# Reshaping an antibody interface with a fungal CFEM protein

The target is a CFEM domain-containing protein from Dothideomycetes: MKSFAILAVVGVALAQDAGSLPQCGQTCVNNMIAIAQSSFGCSSGDVACYCSNQDFGYGVRDCAREACGSDAVAAQVISYGATYCAGE

The starting binder is an antibody Fv: VH: QVQLVQSGAEVKKPGASVKVSCKAFGYTSTRSEIHWVRQAPGQGLEWVGWIRLKSGKTNYAQKFQGRVTMTRDTSISTAYMELSRLRSDDTAVYYCARDGSWAGSLEIWGQGTMVTVSS VL: DIQMTQSPSSVSASVGDRVTIACRASESVYGALNWYQQRPGKAPQLLIYAAKHLASGVPSRFSGSGSGTDFTLTINSLQPEDFATYYCQQVFLSPYTFGGGTKLEIK

Predicted structure:
């Protein structure tokens, strides 16, 4: 039917998948999704496309290690990313 | 389709240095980290360190700090590990491996380079 | 450094058996744990990453579980090609240490 609330769909997907992470992790994941759309040529919401480029995972890993201030938080973000790309 | 091919076996005397190369064939992201892992005869795996191909940033196990140097030449897709002041307990197969996933998993491994240190 | 202890150090098993290999970290590594298989004379090969995810091309008879300090690799219905040495590795905190290995032998 009518799902022309495109921003809402993207927002819901990001909130559900990333919303349980600390803020630094949410920022890292969202930034790499934006890069996947702008630089990898992926359509919004196309998780298979995001994850097919290794730089998606490397970018989240590097961002988490630099931005999250602790190894435990970075590991949480990286583990989320591994599950996110494992074919959900 | 990615392969890592390492330089050939080396025999060295104590006190010398060795430099092992690891050339990547096929696509490899410059954001990849090349790890080095060694295995003494009949023993387990020991992590030596990594080098990030784009920046050249390195991370070494403390045990090797001061004796190991990792470098790379991105123009020929090659990483290097140099180990100095060799001793007999450095005798091992030295593997390079590329990380390829989120958790630092070592997806692609080279064939190994045997380094023998004997007087 | 985080110490990784594998048990048992060796196991004898028959084709068709189920085998469980344990790996314990000296402190929490959360989910940052990988498993590798190494056949004699060969380089290691990745089996499991992030404690529980199968690497590409790995048969479904392999599975990983655990978090924190205690991890398990399970091999269901052993095949002849599964007789090898298995290593865990933590990738939480440098140095990224390996367990001592578990040698799986045919019996």
């Amino acid at each position: 039917m009518k799902s022309f609330a495109i921003l809402a769909v993207v927002g819901v997907a990001l909130a559900q998948d990333a919303g349980s992470l600390p803020q630094c992790g949410q920022t890292c994941v969202n930034n790499m999704i934006a890069i996947a759309q702008s630089s990898f040529g992926c359509s919004s919401g196309d998780v298979a496309c995001y994850c097919s480029n290794q730089d998606f995972g490397y970018g989240v890993r590097d961002c988490a290690r630099e931005a999250c201030g602790s190894d435990a938080v970075a590991a949480q973000v990286i583990s989320y990313g591994a599950t996110y790309c494992a074919g959900e | 389709q990615v392969q890592l091919v390492q330089s050939g076996a080396e025999v060295k005397k104590p006190g010398a240095s060795v430099k092992v190369s690891c050339k990547a064939f096929g696509y490899t992201s410059t954001r990849s980290e090349i790890h080095w892992v060694r295995q003494a005869p009949g023993q387990g795996l020991e992590w030596v360190g990594w080098i990030r191909l784009k920046s050249g940033k390195t991370n070494y196990a403390q045990k090797f700090q001061g004796r190991v140097t990792m470098t790379r030449d991105t123009s020929i897709s090659t990483a290097y590990m140099e180990l100095s002041r060799l001793r007999s307990d450095d005798t091992a197969v030295y593997y390079c491996a590329r990380d390829g996933s989120w958790a630092g998993s070592l997806e692609i491994w080279g064939q190994g380079t045997m380094v023998t240190v004997s007087s | 450094d985080i110490q990784m202890t594998q048990s048992p150090s060796s196991v004898s098993a028959s084709v068709g058996d189920r085998v469980t290999i344990a790996c314990r970290a000296s402190e929490s590594v959360y989910g940052a744990l990988n498993w590798y298989q190494q056949r004699p004379g060969k380089a290691p090969q990745l089996l499991i990453y992030a404690a529980k995810h199968l690497a590409s091309g790995v048969p479904s008879r392999f599975s990983g579980s655990g978090s924190g300090t205690d991890f398990t690799l399970t091999i269901n219905s052993l095949q002849p090609e599964d007789f090898a040495t298995y290593y865990c590795q933590q990738v939480f905190l440098s140095p990224y240490t390996f367990g001592g290995g578990t040698k799986l032998e045919i019996k």

The site is almost entirely helical. One stretch, Q54 to E66, presents aromatic Y58 among charged D55, R61, D62 and R65. Another, D71 to A86, is rich in small side chains.

Antibody residues are marked VH or VL, unmarked residues belong to the target, and numbering is sequential along each chain. All structures and binding outcomes here are computed, and none comes from an experiment. Each mutant is made from, and compared with, the baseline: the best design so far.

## VH R52W and G100I

We change R to W at VH position 52 and G to I at VH position 100, and predicted affinity decreases. In the baseline, VH R52 forms a salt bridge with D62, while VH G100 grazes Q54 and Y58. The added bulk may fit poorly, but the mutant cannot be placed reliably, so the cause stays open.

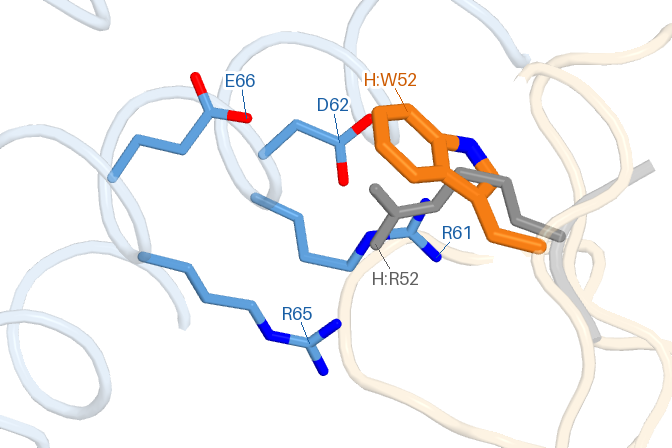
VH R52W overlaid on the baseline pose, with the old side chain gray, the new one orange, and target R61, D62, R65 and E66 blue. Only one of the repeated predictions is pictured each time, with dashes for its possible hydrogen bonds; the description keeps to bonds found in a majority of the models.

## VH S29G

Changing S to G at VH position 29 gives a poorer predicted binder. Serine hydrogen-bonds to D55 and rests against Y58. Glycine keeps neither contact, suggesting that even this small side chain does useful work.

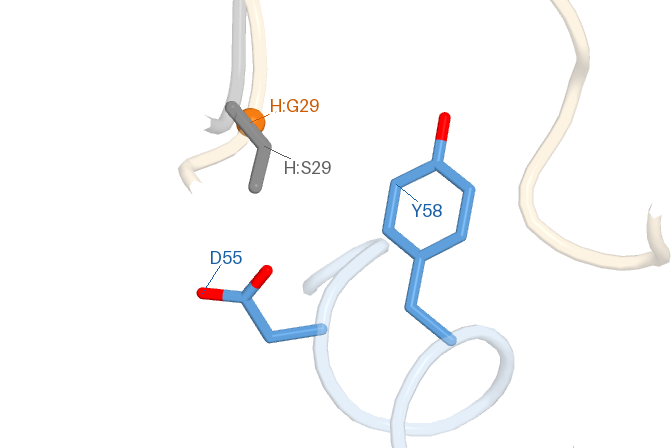
VH S29G beside target D55 and Y58.

## VH R52Y

With R to Y at VH position 52, the mutant scores about level with the baseline, which we keep. A hydrogen bond replaces the salt bridge to D62, and a positive charge near R61 and R65 disappears. Lost attraction and relieved repulsion may roughly cancel.

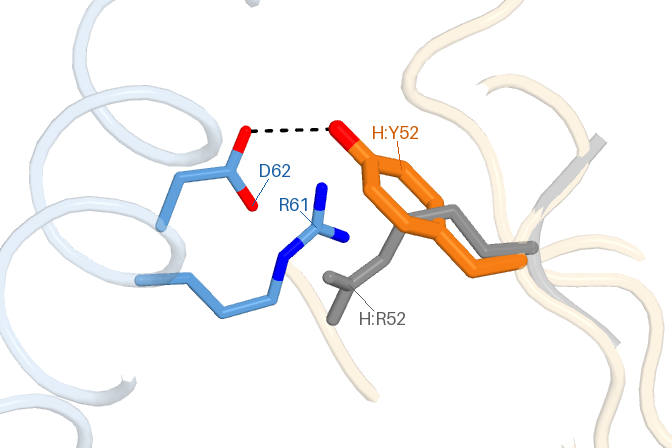
VH R52Y near target R61 and D62, with the old binder overlaid on the new pose.

## VH R98Q and W102M

R to Q at VH position 98, together with W to M at VH position 102, is predicted to bind far worse. VH R98 only brushes the target, whereas VH W102 lies across F56, G57, V60, G81, A82 and C85. Glycines leave room on a helix surface for a broad ring, so losing tryptophan is the likelier cause. However, the substitutions come together, and the mutant has no dependable structure.

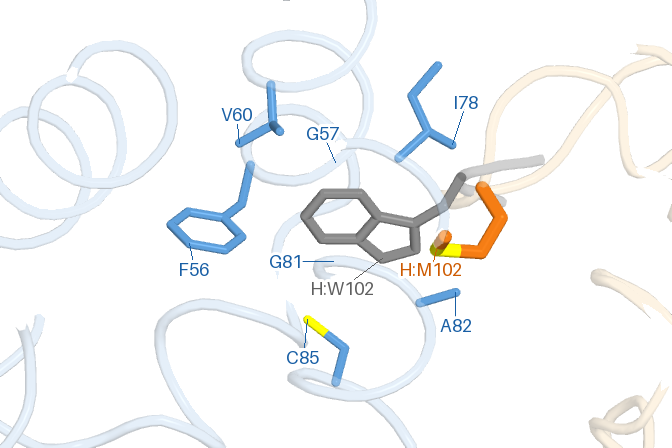
VH W102M overlaid on the baseline pose, among target F56, G57, V60, G81, A82 and C85.

## VH D99E and VL H53N

Pairing D to E at VH position 99 with H to N at VL position 53 is predicted to be harmful. The longer acid keeps the salt bridge to R61 and the backbone hydrogen bond to Y58, but loses the side-chain bond to Y58. VL N53 still touches A86 but gives up hydrogen bonding and packing with T83. Either loss could matter.

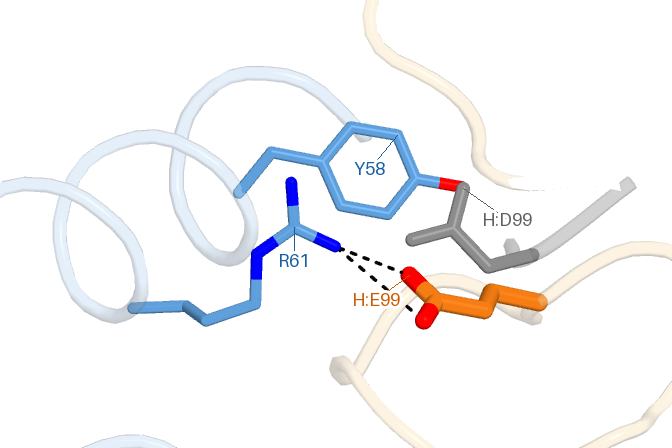
VH D99E with target Y58 and R61.

## VL G31I

When we change G to I at VL position 31, predicted affinity increases. Glycine has no stable contact, while isoleucine reaches S79 and Y80, probably filling unused space with nonpolar surface. Neighbouring contacts shift too, with VL Y30 moving from A72 to Q76. This mutant becomes the baseline.

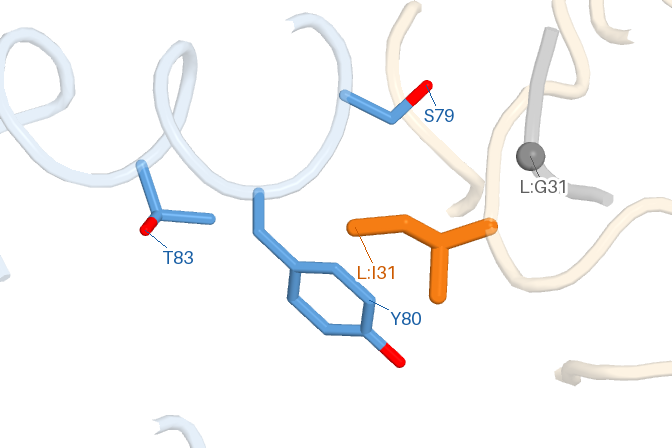
VL G31I beside target S79, Y80 and T83.

## VH S32A and VL Y30H

S to A at VH position 32, combined with Y to H at VL position 30, scores above the baseline. Alanine stays against Y58 without serine's hydrogen bond, and the VH D99 side chain loses its bond to Y58 as well. Histidine meets Q76, as tyrosine does. These contacts do not explain the gain. Both substitutions carry forward.

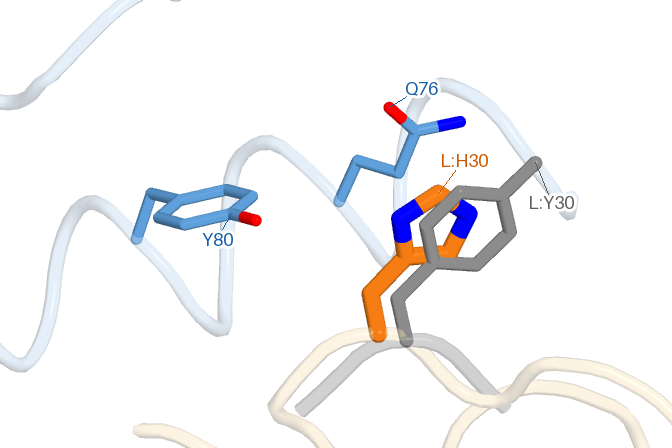
VL Y30H near target Q76 and Y80.

## VH E33Q and W102L

The mutant with E to Q at VH position 33 and W to L at VH position 102 is predicted to bind worse. Neutral glutamine still touches R61 but loses the salt bridges to R61 and R65. Leucine covers only A82 and C85 of the tryptophan's patch. Both losses plausibly contribute, despite hydrogen bonds gained elsewhere.

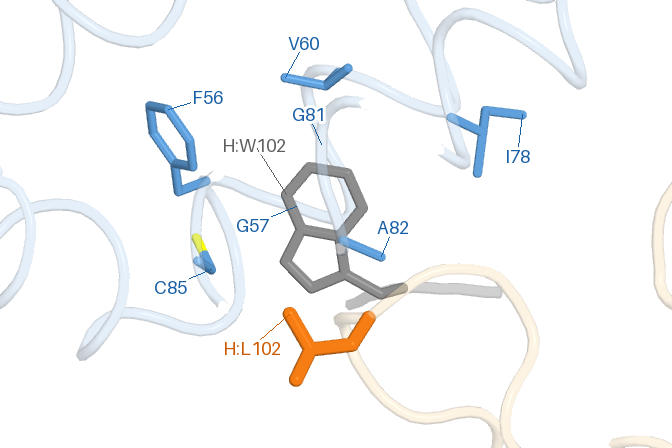
VH W102L among target F56, G57, V60, G81, A82 and C85.

## VH S29D

S to D at VH position 29 scores below the baseline. Contact with Y58 survives, but the hydrogen bond to D55 gives way to two negative charges close together. Taken with the glycine mutant, this suggests that D55 favors a hydrogen-bond donor here.

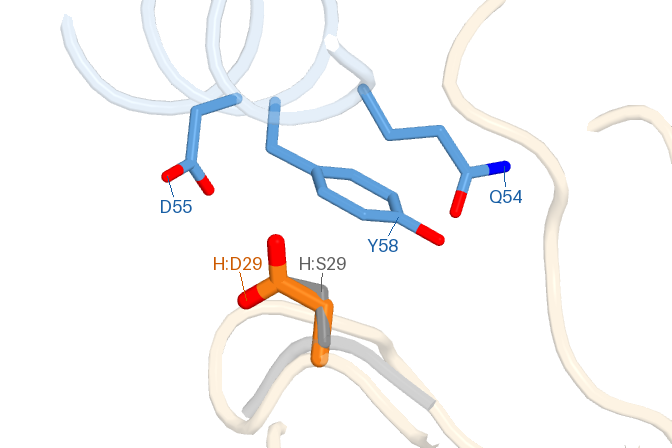
VH S29D with target Q54, D55 and Y58.

## VH R98A and D99N

We change R to A at VH position 98 and D to N at VH position 99, and predicted affinity decreases. Alanine gives up only marginal contacts. Asparagine keeps the backbone bond to Y58 but loses the salt bridge to R61, a plausible cause that this pair cannot isolate. Packing against Q54 and A82 also loosens elsewhere.

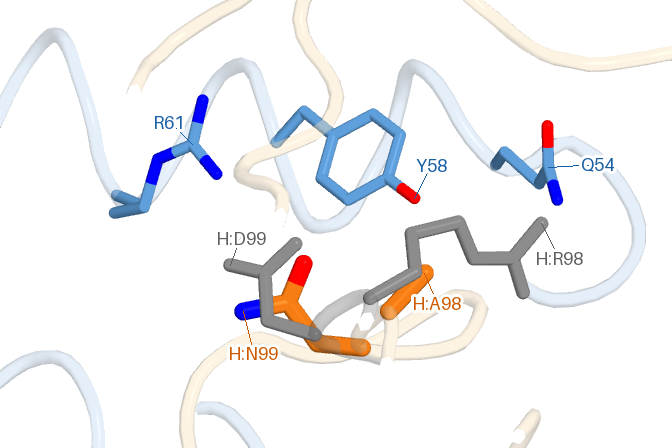
VH R98A and D99N near target Q54, Y58 and R61.

## VH G104Q and VL F92S

G to Q at VH position 104, with F to S at VL position 92, makes a better predicted binder. Where glycine has no lasting contact, glutamine hydrogen-bonds to R65 and leans on I78. Serine only skims A72 and A75, which phenylalanine packs against. The glutamine's contacts may outweigh that loss, though neither substitution is tested alone. The pair joins the baseline.

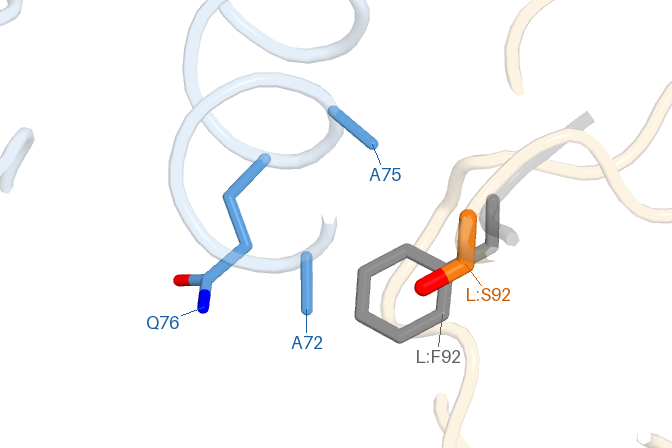
VL F92S beside target A72, A75 and Q76.

## VH R52Y and VL K52S

R to Y at VH position 52 returns, now with K to S at VL position 52, and the mutant is predicted to bind worse. Tyrosine again trades the D62 salt bridge for a hydrogen bond, but this time VH Q104 loses its bond to R65. That may explain why a previously harmless exchange fares differently. The VL substitution could also contribute, although neither residue there holds a target contact.

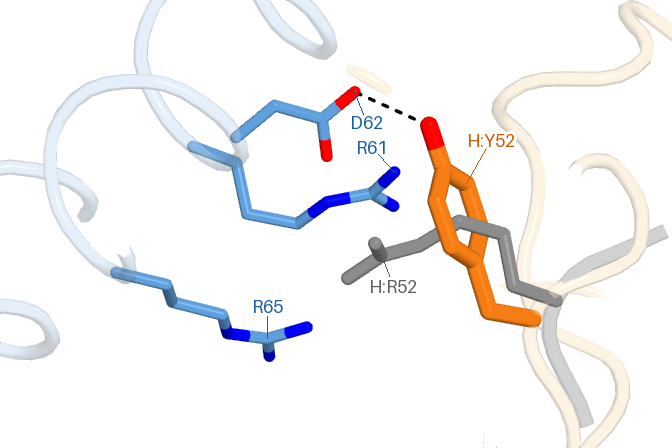
VH R52Y with target R61, D62 and R65.

## VH K54D and VL L93T

K to D at VH position 54 and L to T at VL position 93 leave predicted affinity about unchanged. The first position makes no steady contact with either charge, and the second only grazes the area around D71. Both appear peripheral, and the baseline stays.

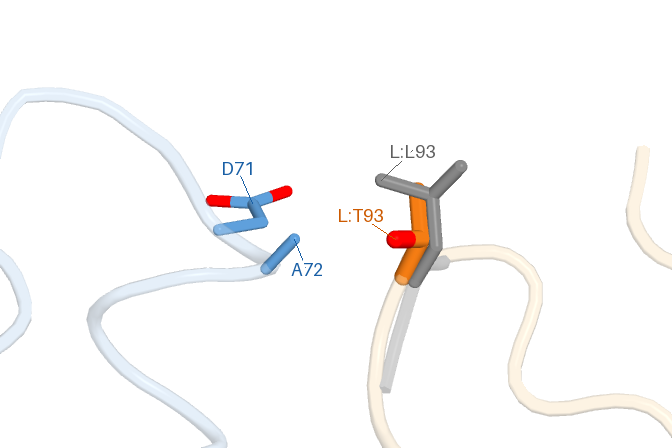
VL L93T near target D71 and A72.

## VH A103G

A to G at VH position 103 is predicted to be harmless, without improving on the baseline. Alanine lightly touches I78 and A82, and glycine still brushes I78, so the methyl group seems dispensable. We keep alanine.

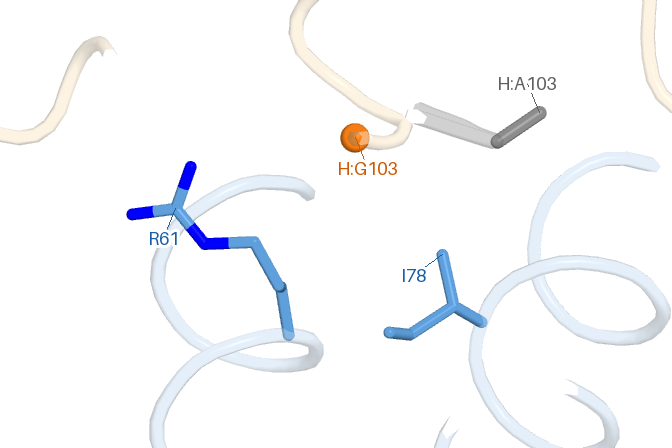
VH A103G near target R61 and I78, with the old binder overlaid on the new pose.

## VH R98L and VL Y49I

With R to L at VH position 98 and Y to I at VL position 49, the mutant scores about the same and is not adopted. Leucine loses only faint contacts with Q54 and Y58. Isoleucine, in the framework, meets A82 as tyrosine does, suggesting that this contact needs no aromatic ring.

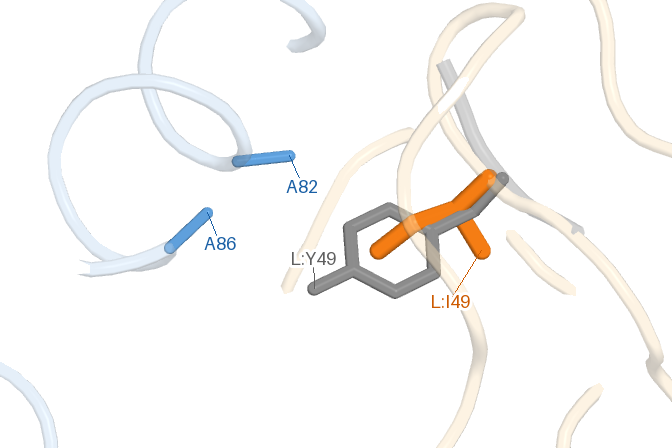
VL Y49I beside target A82 and A86.

## VH E33Y

E to Y at VH position 33 gives a far poorer predicted binder. Tyrosine lies against Y58, R61 and R65 and hydrogen-bonds to D62 and R65, but glutamate's salt bridges to both arginines vanish. VH R31 also loses its backbone bond to R61. Complementary charge apparently matters more here than added contact.

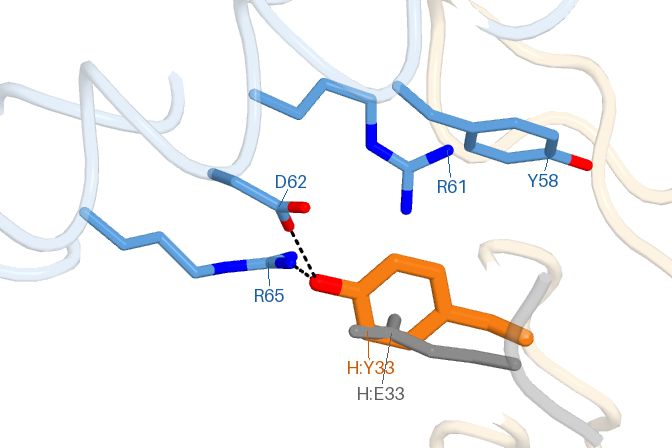
VH E33Y among target Y58, R61, D62 and R65.

## VL Y96L

Y to L at VL position 96 is predicted to be harmful. Tyrosine only just reaches R65, and leucine makes no stable contact. So small a difference hardly explains the result, though the ring might support neighbouring antibody loops.

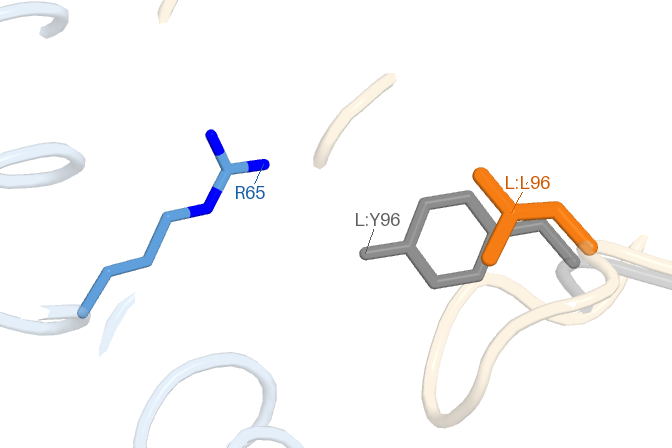
VL Y96L near target R65.

## The design with VH S32A, G104Q and VL Y30H, G31I, F92S

The best design overall carries these five substitutions: VH: QVQLVQSGAEVKKPGASVKVSCKAFGYTSTRAEIHWVRQAPGQGLEWVGWIRLKSGKTNYAQKFQGRVTMTRDTSISTAYMELSRLRSDDTAVYYCARDGSWAQSLEIWGQGTMVTVSS VL: DIQMTQSPSSVSASVGDRVTIACRASESVHIALNWYQQRPGKAPQLLIYAAKHLASGVPSRFSGSGSGTDFTLTINSLQPEDFATYYCQQVSLSPYTFGGGTKLEIK

It is predicted to bind far better than the starting antibody, with moderate confidence in the modelled interface.

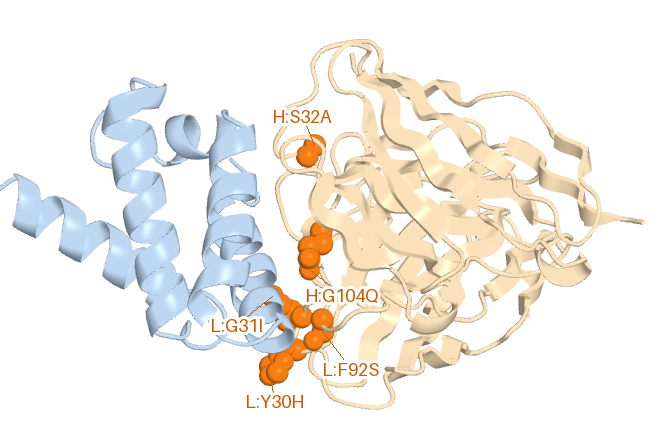
The whole complex, with the target pale blue, the binder pale orange, and side chains that differ from the start as orange spheres.

On the charged helix, the predictions favor acids: VH E33 facing R61 and R65, and VH D99 facing R61. They also favor the small hydroxyl of VH S29 beside D55 and Y58. VH R52 pairs with D62, and tyrosine matches it in only one setting.

For packing, they favor the broad ring of VH W102 over G57 and G81, and a nonpolar side chain, VL I31, against S79 and Y80. VH Q104 with VL S92, and VH A32 with VL H30, are supported only as pairs. The evidence for VH D99 and VH W102 likewise comes from double mutants.

Peripheral positions, such as VH 54, VH 103 and VL 93, appear tolerant. The predictions argue against neutralizing the acids, shrinking the tryptophan, placing a negative charge beside D55, or replacing VL Y96 with leucine.